Design review of a nanobody against a Streptomyces atratus BON domain-containing protein

Target, the BON domain-containing protein or one domain of it: MHRSALLNAPIRDDAGIREEIESRILAEHFPSARNTIEVTVRNGVVNVSGRIAEADVPRLLAAVEAIDDVTEVVDHLNTVTG

Starting nanobody (VHH), numbered sequentially along the chain: QVQLQESGGGLVQAGGSLRLSCKASGIIFSIPSTTWYRQAPGKERELVALIGSKGGIHTVDSVKGRFTISRDNVQNTVYLEMNNLKPEDTAVYYCNAFDIRYDLDYWGQGTQVTVSS

Modelled complex:
Amino acid sequence: MHRSALLNAPIRDDAGIREEIESRILAEHFPSARNTIEVTVRNGVVNVSGRIAEADVPRLLAAVEAIDDVTEVVDHLNTVTG
Amino acid sequence: QVQLQESGGGLVQAGGSLRLSCKASGIIFSIPSTTWYRQAPGKERELVALIGSKGGIHTVDSVKGRFTISRDNVQNTVYLEMNNLKPEDTAVYYCNAFDIRYDLDYWGQGTQVTVSS
Repeated sequence: MHRSALLNAPIRDDAGIREEIESRILAEHFPSARNTIEVTVRNGVVNVSGRIAEADVPRLLAAVEAIDDVTEVVDHLNTVTG
Repeated sequence: QVQLQESGGGLVQAGGSLRLSCKASGIIFSIPSTTWYRQAPGKERELVALIGSKGGIHTVDSVKGRFTISRDNVQNTVYLEMNNLKPEDTAVYYCNAFDIRYDLDYWGQGTQVTVSS
């Protein structure tokens, strides 16, 4: 199992992306949402889900998409008014 | 630098369809994260749908299944396809392009959508 195991080894890059989202973006710029948003990252594809204020969605998605190693963002957010 | 121009609004009967366009011009490559908002008389501006540069699409529940947002990076245009229109959809529709790198919003002048019963 040489090639496939080695090709899947870069989990650190996905973990780094997730850490930047959770510790820099959510904690710093969206603190009210940090405990209600779930983030998963696999091979540069970011899935965001959970609850967030509707007004915050554009800035959150733009911030996640600005991460260089992110190739795609999938939005499963549930928005709340206000 | 970036200039946005909405088009495609107009008067339509309930149940009808319209496609709004938000065309970006200036020195920009691809239109950045783009959001459609609408504002009816006497109401606050509200988010309708957005599309990010890397596939992030969000559509509010009140128009989900009726409105579809898409982008054309060759023409630097974002579209809002509105189907099964209702009188409640009557509003001025605005597009907003948001450049996160500079924390700058760019807004169009708006296009009127009027849905008659």

All structures, and all judgments of whether a mutation helped, hurt or preserved binding, were computed rather than measured.

Mutant 1. S33G, when placed in the starting design (the first baseline), shifted predicted binding very unfavorably. S33, in the binder's CDR1, had only grazed A62 on the target's helix, yet the mutant could not be placed reliably. So light a contact did not explain the loss, though glycine may have made the loop too flexible.

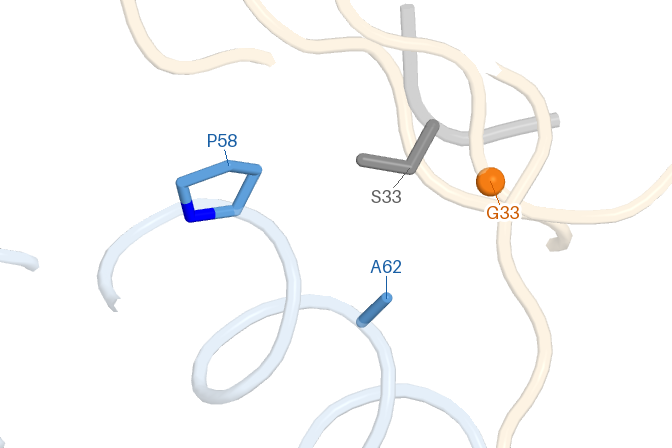
S33G near target P58 and A62, with the old side chain gray, the new one orange and target residues blue. Only one of the repeated predictions is pictured each time, with dashes for its possible hydrogen bonds; the description keeps to bonds found in a majority of the models.

Mutant 2. Engineered into the baseline, the T35W mutation greatly loosened predicted binding. T35, also in CDR1, had sat at the edge of contact with target P58. No dependable complex emerged with tryptophan, whose large ring probably had no room against the helix.

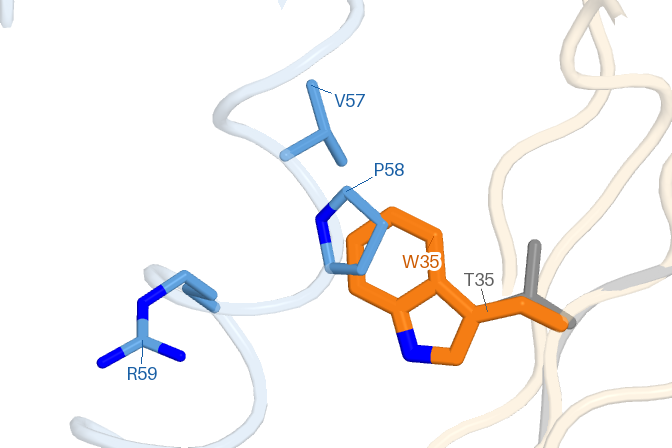
T35W overlaid on the baseline pose, with target V57, P58 and R59.

Mutant 3. G52P appeared to leave predicted affinity far lower. G52, in CDR2, had brushed target E65, and the mutant's position on the target was uncertain. Proline may have crowded this spot or bent the neighboring binder backbone, which hydrogen-bonded to E65.

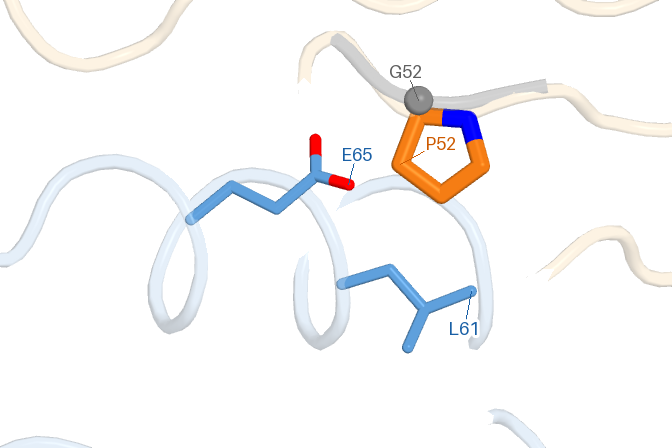
G52P overlaid on the baseline pose, with target L61 and E65.

Mutant 4. With S33K, modelled binding was severely compromised. The faint contact with target A62 gave way to an unresolved binding mode. Since both glycine and lysine fared badly, the position seemed to need a side chain, but a small one.

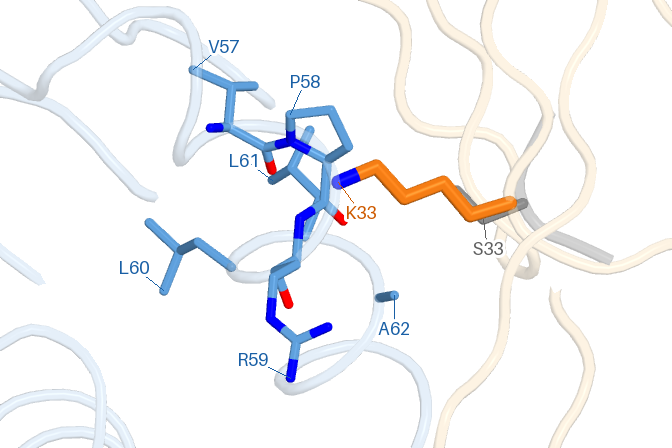
S33K overlaid on the baseline pose, with target residues V57 through A62.

Mutant 5. Versus the baseline, the combination of L50T, G55L and G56R was predicted to bind worse. In CDR2, L50 had rested against target V57, P58 and L61, G55 had skimmed target E65 and V73, and the G56 backbone had hydrogen-bonded to both E65 and V73. The mutant gave no trustworthy arrangement. Weaker hydrophobic contact or added bulk could have been responsible, but no single mutation could be blamed.

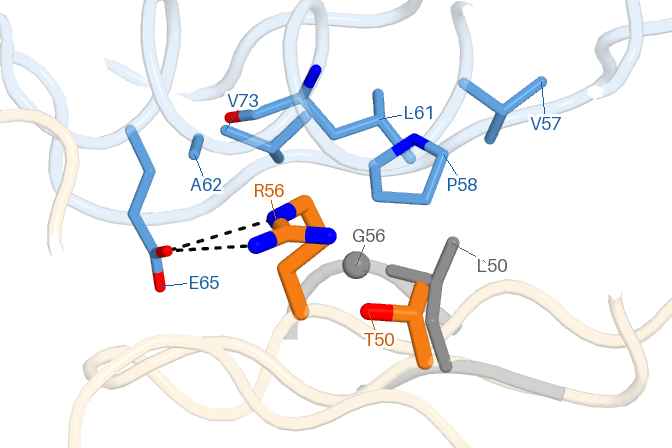
G56R and L50T, with target V57, P58, L61, A62, E65 and V73.

Mutant 6. Binding-wise, the K54G variant was predicted to be badly impaired. K54, in CDR2, had hydrogen-bonded to the target backbone at E65, I67 and V70 and lain against E65, V70 and T71, while its own backbone bonded to E65 and V73. Glycine left no well-defined complex, suggesting that the lysine's reach into the loop after the helix was an anchor.

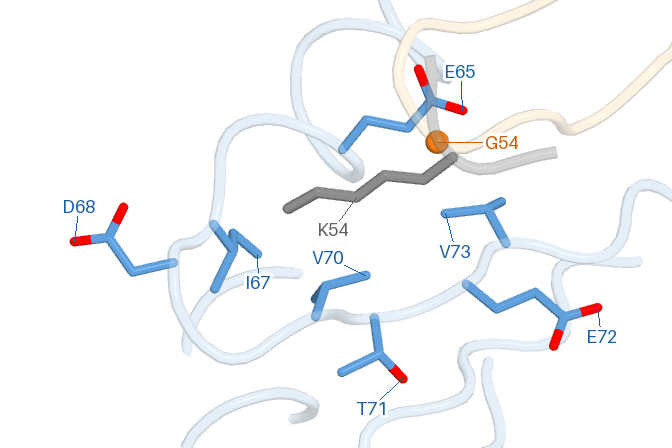
K54G overlaid on the baseline pose, with target E65, I67, D68 and V70 through V73.

Mutant 7. K54P, when placed in the baseline, moved predicted binding sharply in the unfavorable direction, again without a credible complex. Proline lacks both lysine's long, amine-tipped side chain and a backbone NH. Because glycine kept that NH and fared poorly too, the missing side chain was the likeliest shared cause.

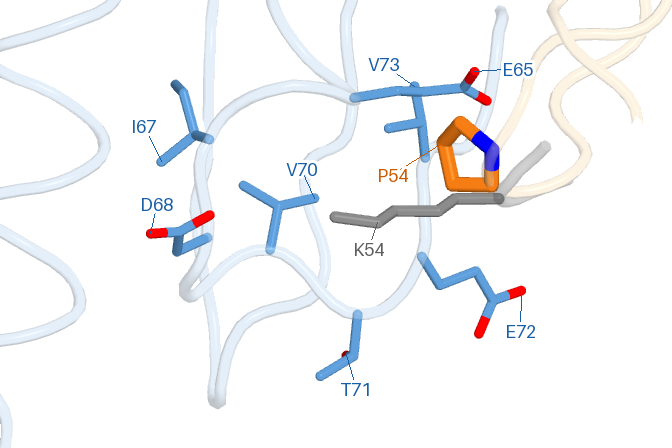
K54P overlaid on the baseline pose, with target E65, I67, D68 and V70 through V73.

Mutant 8. Introduced into the baseline, G52R greatly weakened predicted binding. Arginine might have paired with nearby target E65, but no convincing fit was found. Together with G52P, this suggested that the position had little room for a side chain, or needed glycine's backbone freedom.

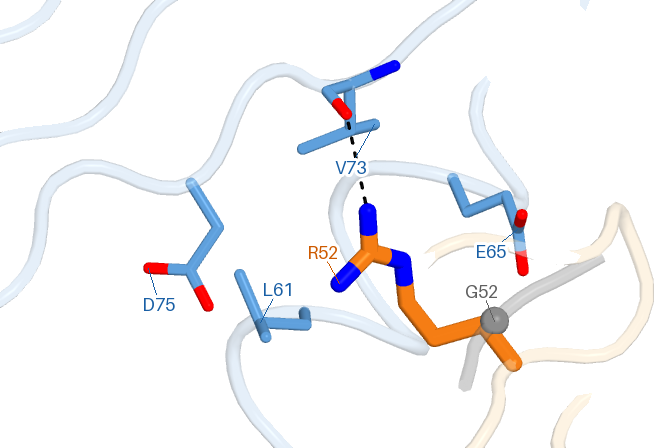
G52R, with target L61, E65, V73 and D75.

Mutant 9. L50V appeared to leave predicted affinity higher, and it entered the baseline. Valine kept leucine's contacts with target P58 and L61 but no longer reached V57, and binder S53 lost a hydrogen bond to target E65. These losses did not explain the gain; a shorter hydrophobic side chain may simply have sat more comfortably against the helix.

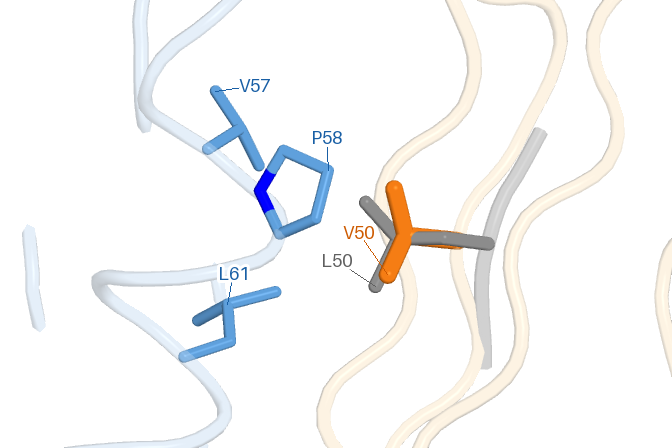
L50V, with target V57, P58 and L61.

Mutant 10. With I100L added to the new baseline, binding was expected to be compromised. In CDR3, both isoleucine and leucine lay against target A62 and A63, so the contacts gave no reason for the decline. Isoleucine's branch close to the backbone may have suited this shallow alanine surface better.

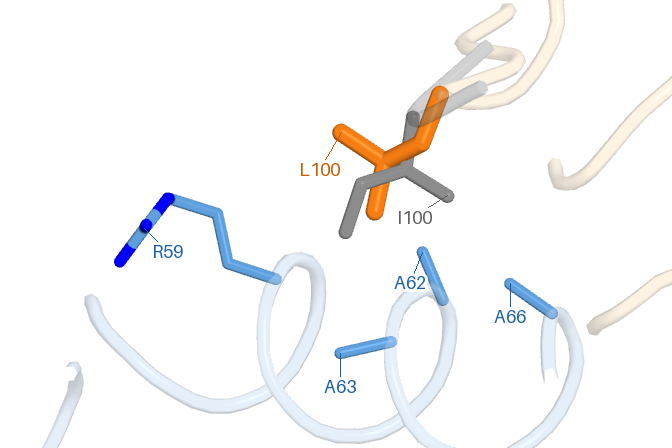
I100L, with target R59, A62, A63 and A66.

Mutant 11. Versus the baseline, G56D was predicted to bind far worse. The G56 backbone had bonded to target E65 and V73, whereas the mutant could not be positioned with any certainty. Aspartate probably brought an unwelcome negative charge next to E65 and the hydrophobic L61 and V73.

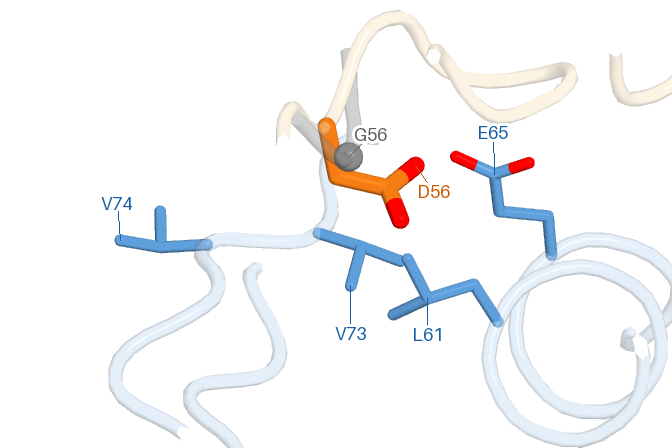
G56D overlaid on the baseline pose, with target L61, E65, V73 and V74.

Mutant 12. In modelled binding, the I100T variant was impaired. Threonine kept the contact with target A62 but not A63. Binder L47 also lost touch with target P58, and binder F98 with A62. Threonine branches like isoleucine, so its smaller, more polar side chain was probably a poor match for the alanine methyl groups.

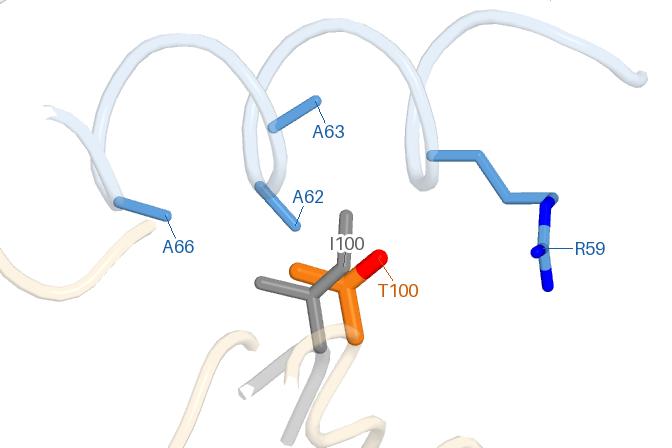
I100T, with target R59, A62, A63 and A66.

Mutant 13. G56T, when placed in the baseline, shifted predicted binding favorably and was carried forward with L50V. Threonine kept the backbone hydrogen bond to target E65, added a side-chain bond to it, and nestled against target L61 and V73. Its side chain now bonded to the V73 backbone, replacing glycine's backbone-to-backbone link. Binder S53 regained its bond to E65, while binder V50 lost contact with L61, and binder K54 no longer lay against target V70 and T71. Unlike aspartate, threonine offered an uncharged hydrogen-bond donor and a methyl group, which seemed to suit this partly polar, partly hydrophobic site.

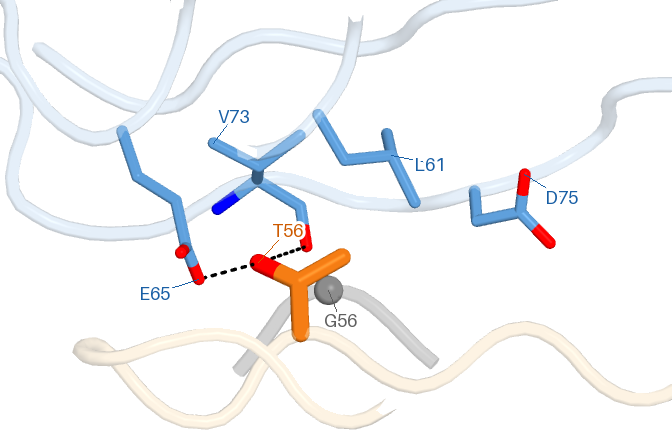
G56T, with target L61, E65, V73 and D75.

Mutant 14. Engineered together into the baseline, F29E, S53K and D105Y tightened predicted binding, and all were kept. Position 29, in CDR1, had no lasting target contact before or after. K53 retained serine's backbone hydrogen bond to target E65 but not the side-chain one. In CDR3, D105 had formed a salt bridge with target R59, which Y105 only grazed. Binder T56 gained contact with E65, and binder H58 lost contact with target L77. Lysine near the acidic E65 may have helped, but the contacts did not clearly explain the gain, and no mutation could be credited alone.

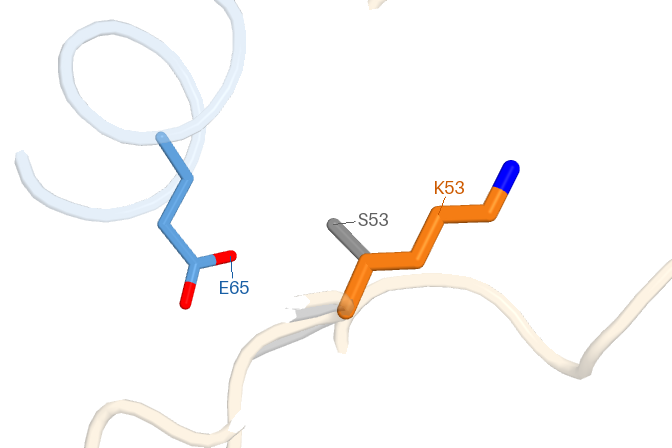
S53K, with target E65.

Mutant 15. F98W appeared to leave predicted affinity lower than that of the updated baseline. Like phenylalanine, tryptophan at this CDR3 position leaned on target R59 and A62. However, binder I100 traded target A62 for A66, and binder L47 lost target P58. The larger ring may have nudged the binder out of its fit along the helix.

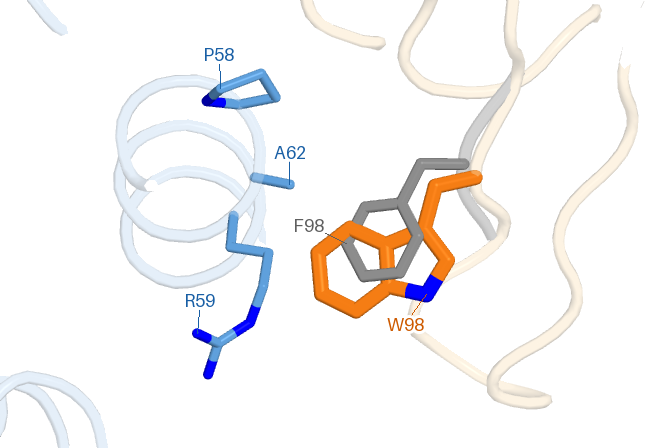
F98W, with target P58, R59 and A62.

Mutant 16. With F98G, computed binding was heavily compromised. Glycine made no sustained contact with the target, giving up R59 and A62, and binder L47 again lost target P58. The position seemed to need enough bulk to cover the helix, though less than tryptophan supplied.

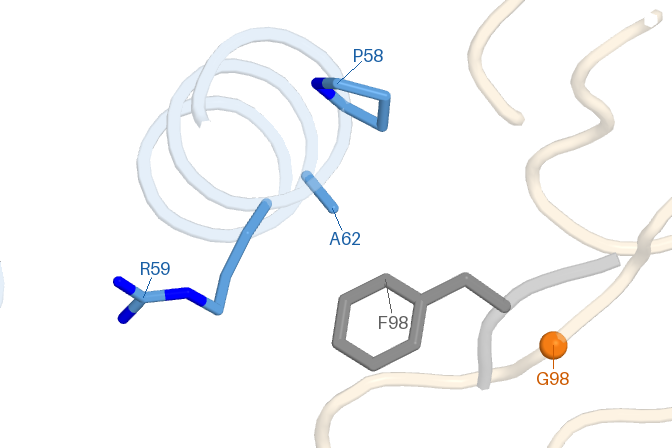
F98G, with target P58, R59 and A62.

Mutant 17. Versus the baseline, I100V was predicted to bind about equally well, and I100 was retained. Valine preserved the contacts with target A62 and A63. Alongside the leucine and threonine results, this pointed to a preference for a side chain both hydrophobic and branched at the beta carbon.

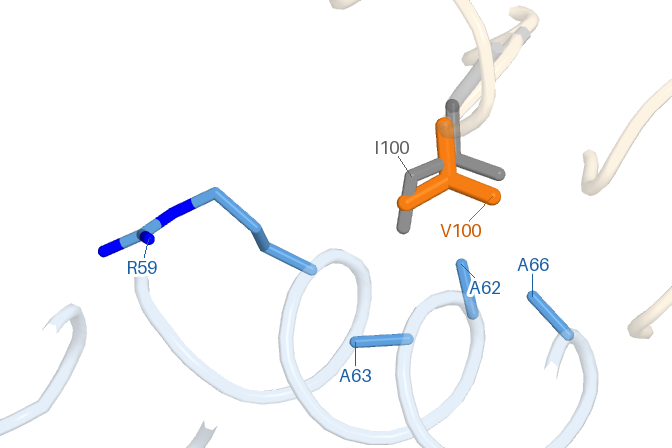
I100V, with target R59, A62, A63 and A66.

The best design was mutant 14, carrying F29E, L50V, S53K, G56T and D105Y. It was predicted to bind far better than the starting nanobody, with a confidently modelled interface.

Final sequence: QVQLQESGGGLVQAGGSLRLSCKASGIIESIPSTTWYRQAPGKERELVAVIGKKGTIHTVDSVKGRFTISRDNVQNTVYLEMNNLKPEDTAVYYCNAFDIRYDLYYWGQGTQVTVSS

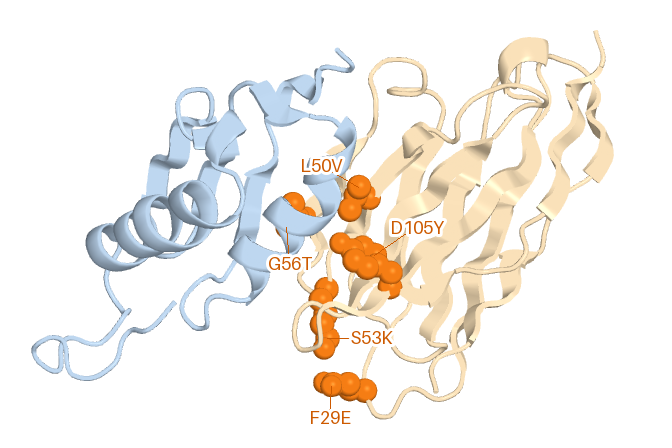
The whole final complex, with the target pale blue, the binder pale orange and side chains that differ from the start as orange spheres.

The predictions favored a binder that covered the target's helical face from E54 to A63 and surrounded E65 with hydrogen bonds. In CDR2, the backbone of binder residues 53 to 56 bonded to E65, K54 reached the target backbone at E65, I67 and V70, and the small, neutral T56 bridged target L61, E65 and V73. Binder H58 added contact with target V57 and a hydrogen bond to target D75. Along the helix, binder T35, L47 and a compact valine at 50 met target P58. Phenylalanine was preferred at 98, over target R59 and A62, and isoleucine or valine at 100, over target A62 and A63. Binder D103 supplied a salt bridge to target R59.

The predictions also favored keeping binder S33, T35 and G52, where even marginal contacts went with poor tolerance of the mutations tried. They argued against removing the K54 side chain, placing an acid at 56, enlarging or deleting the ring at 98, and using leucine or threonine at 100.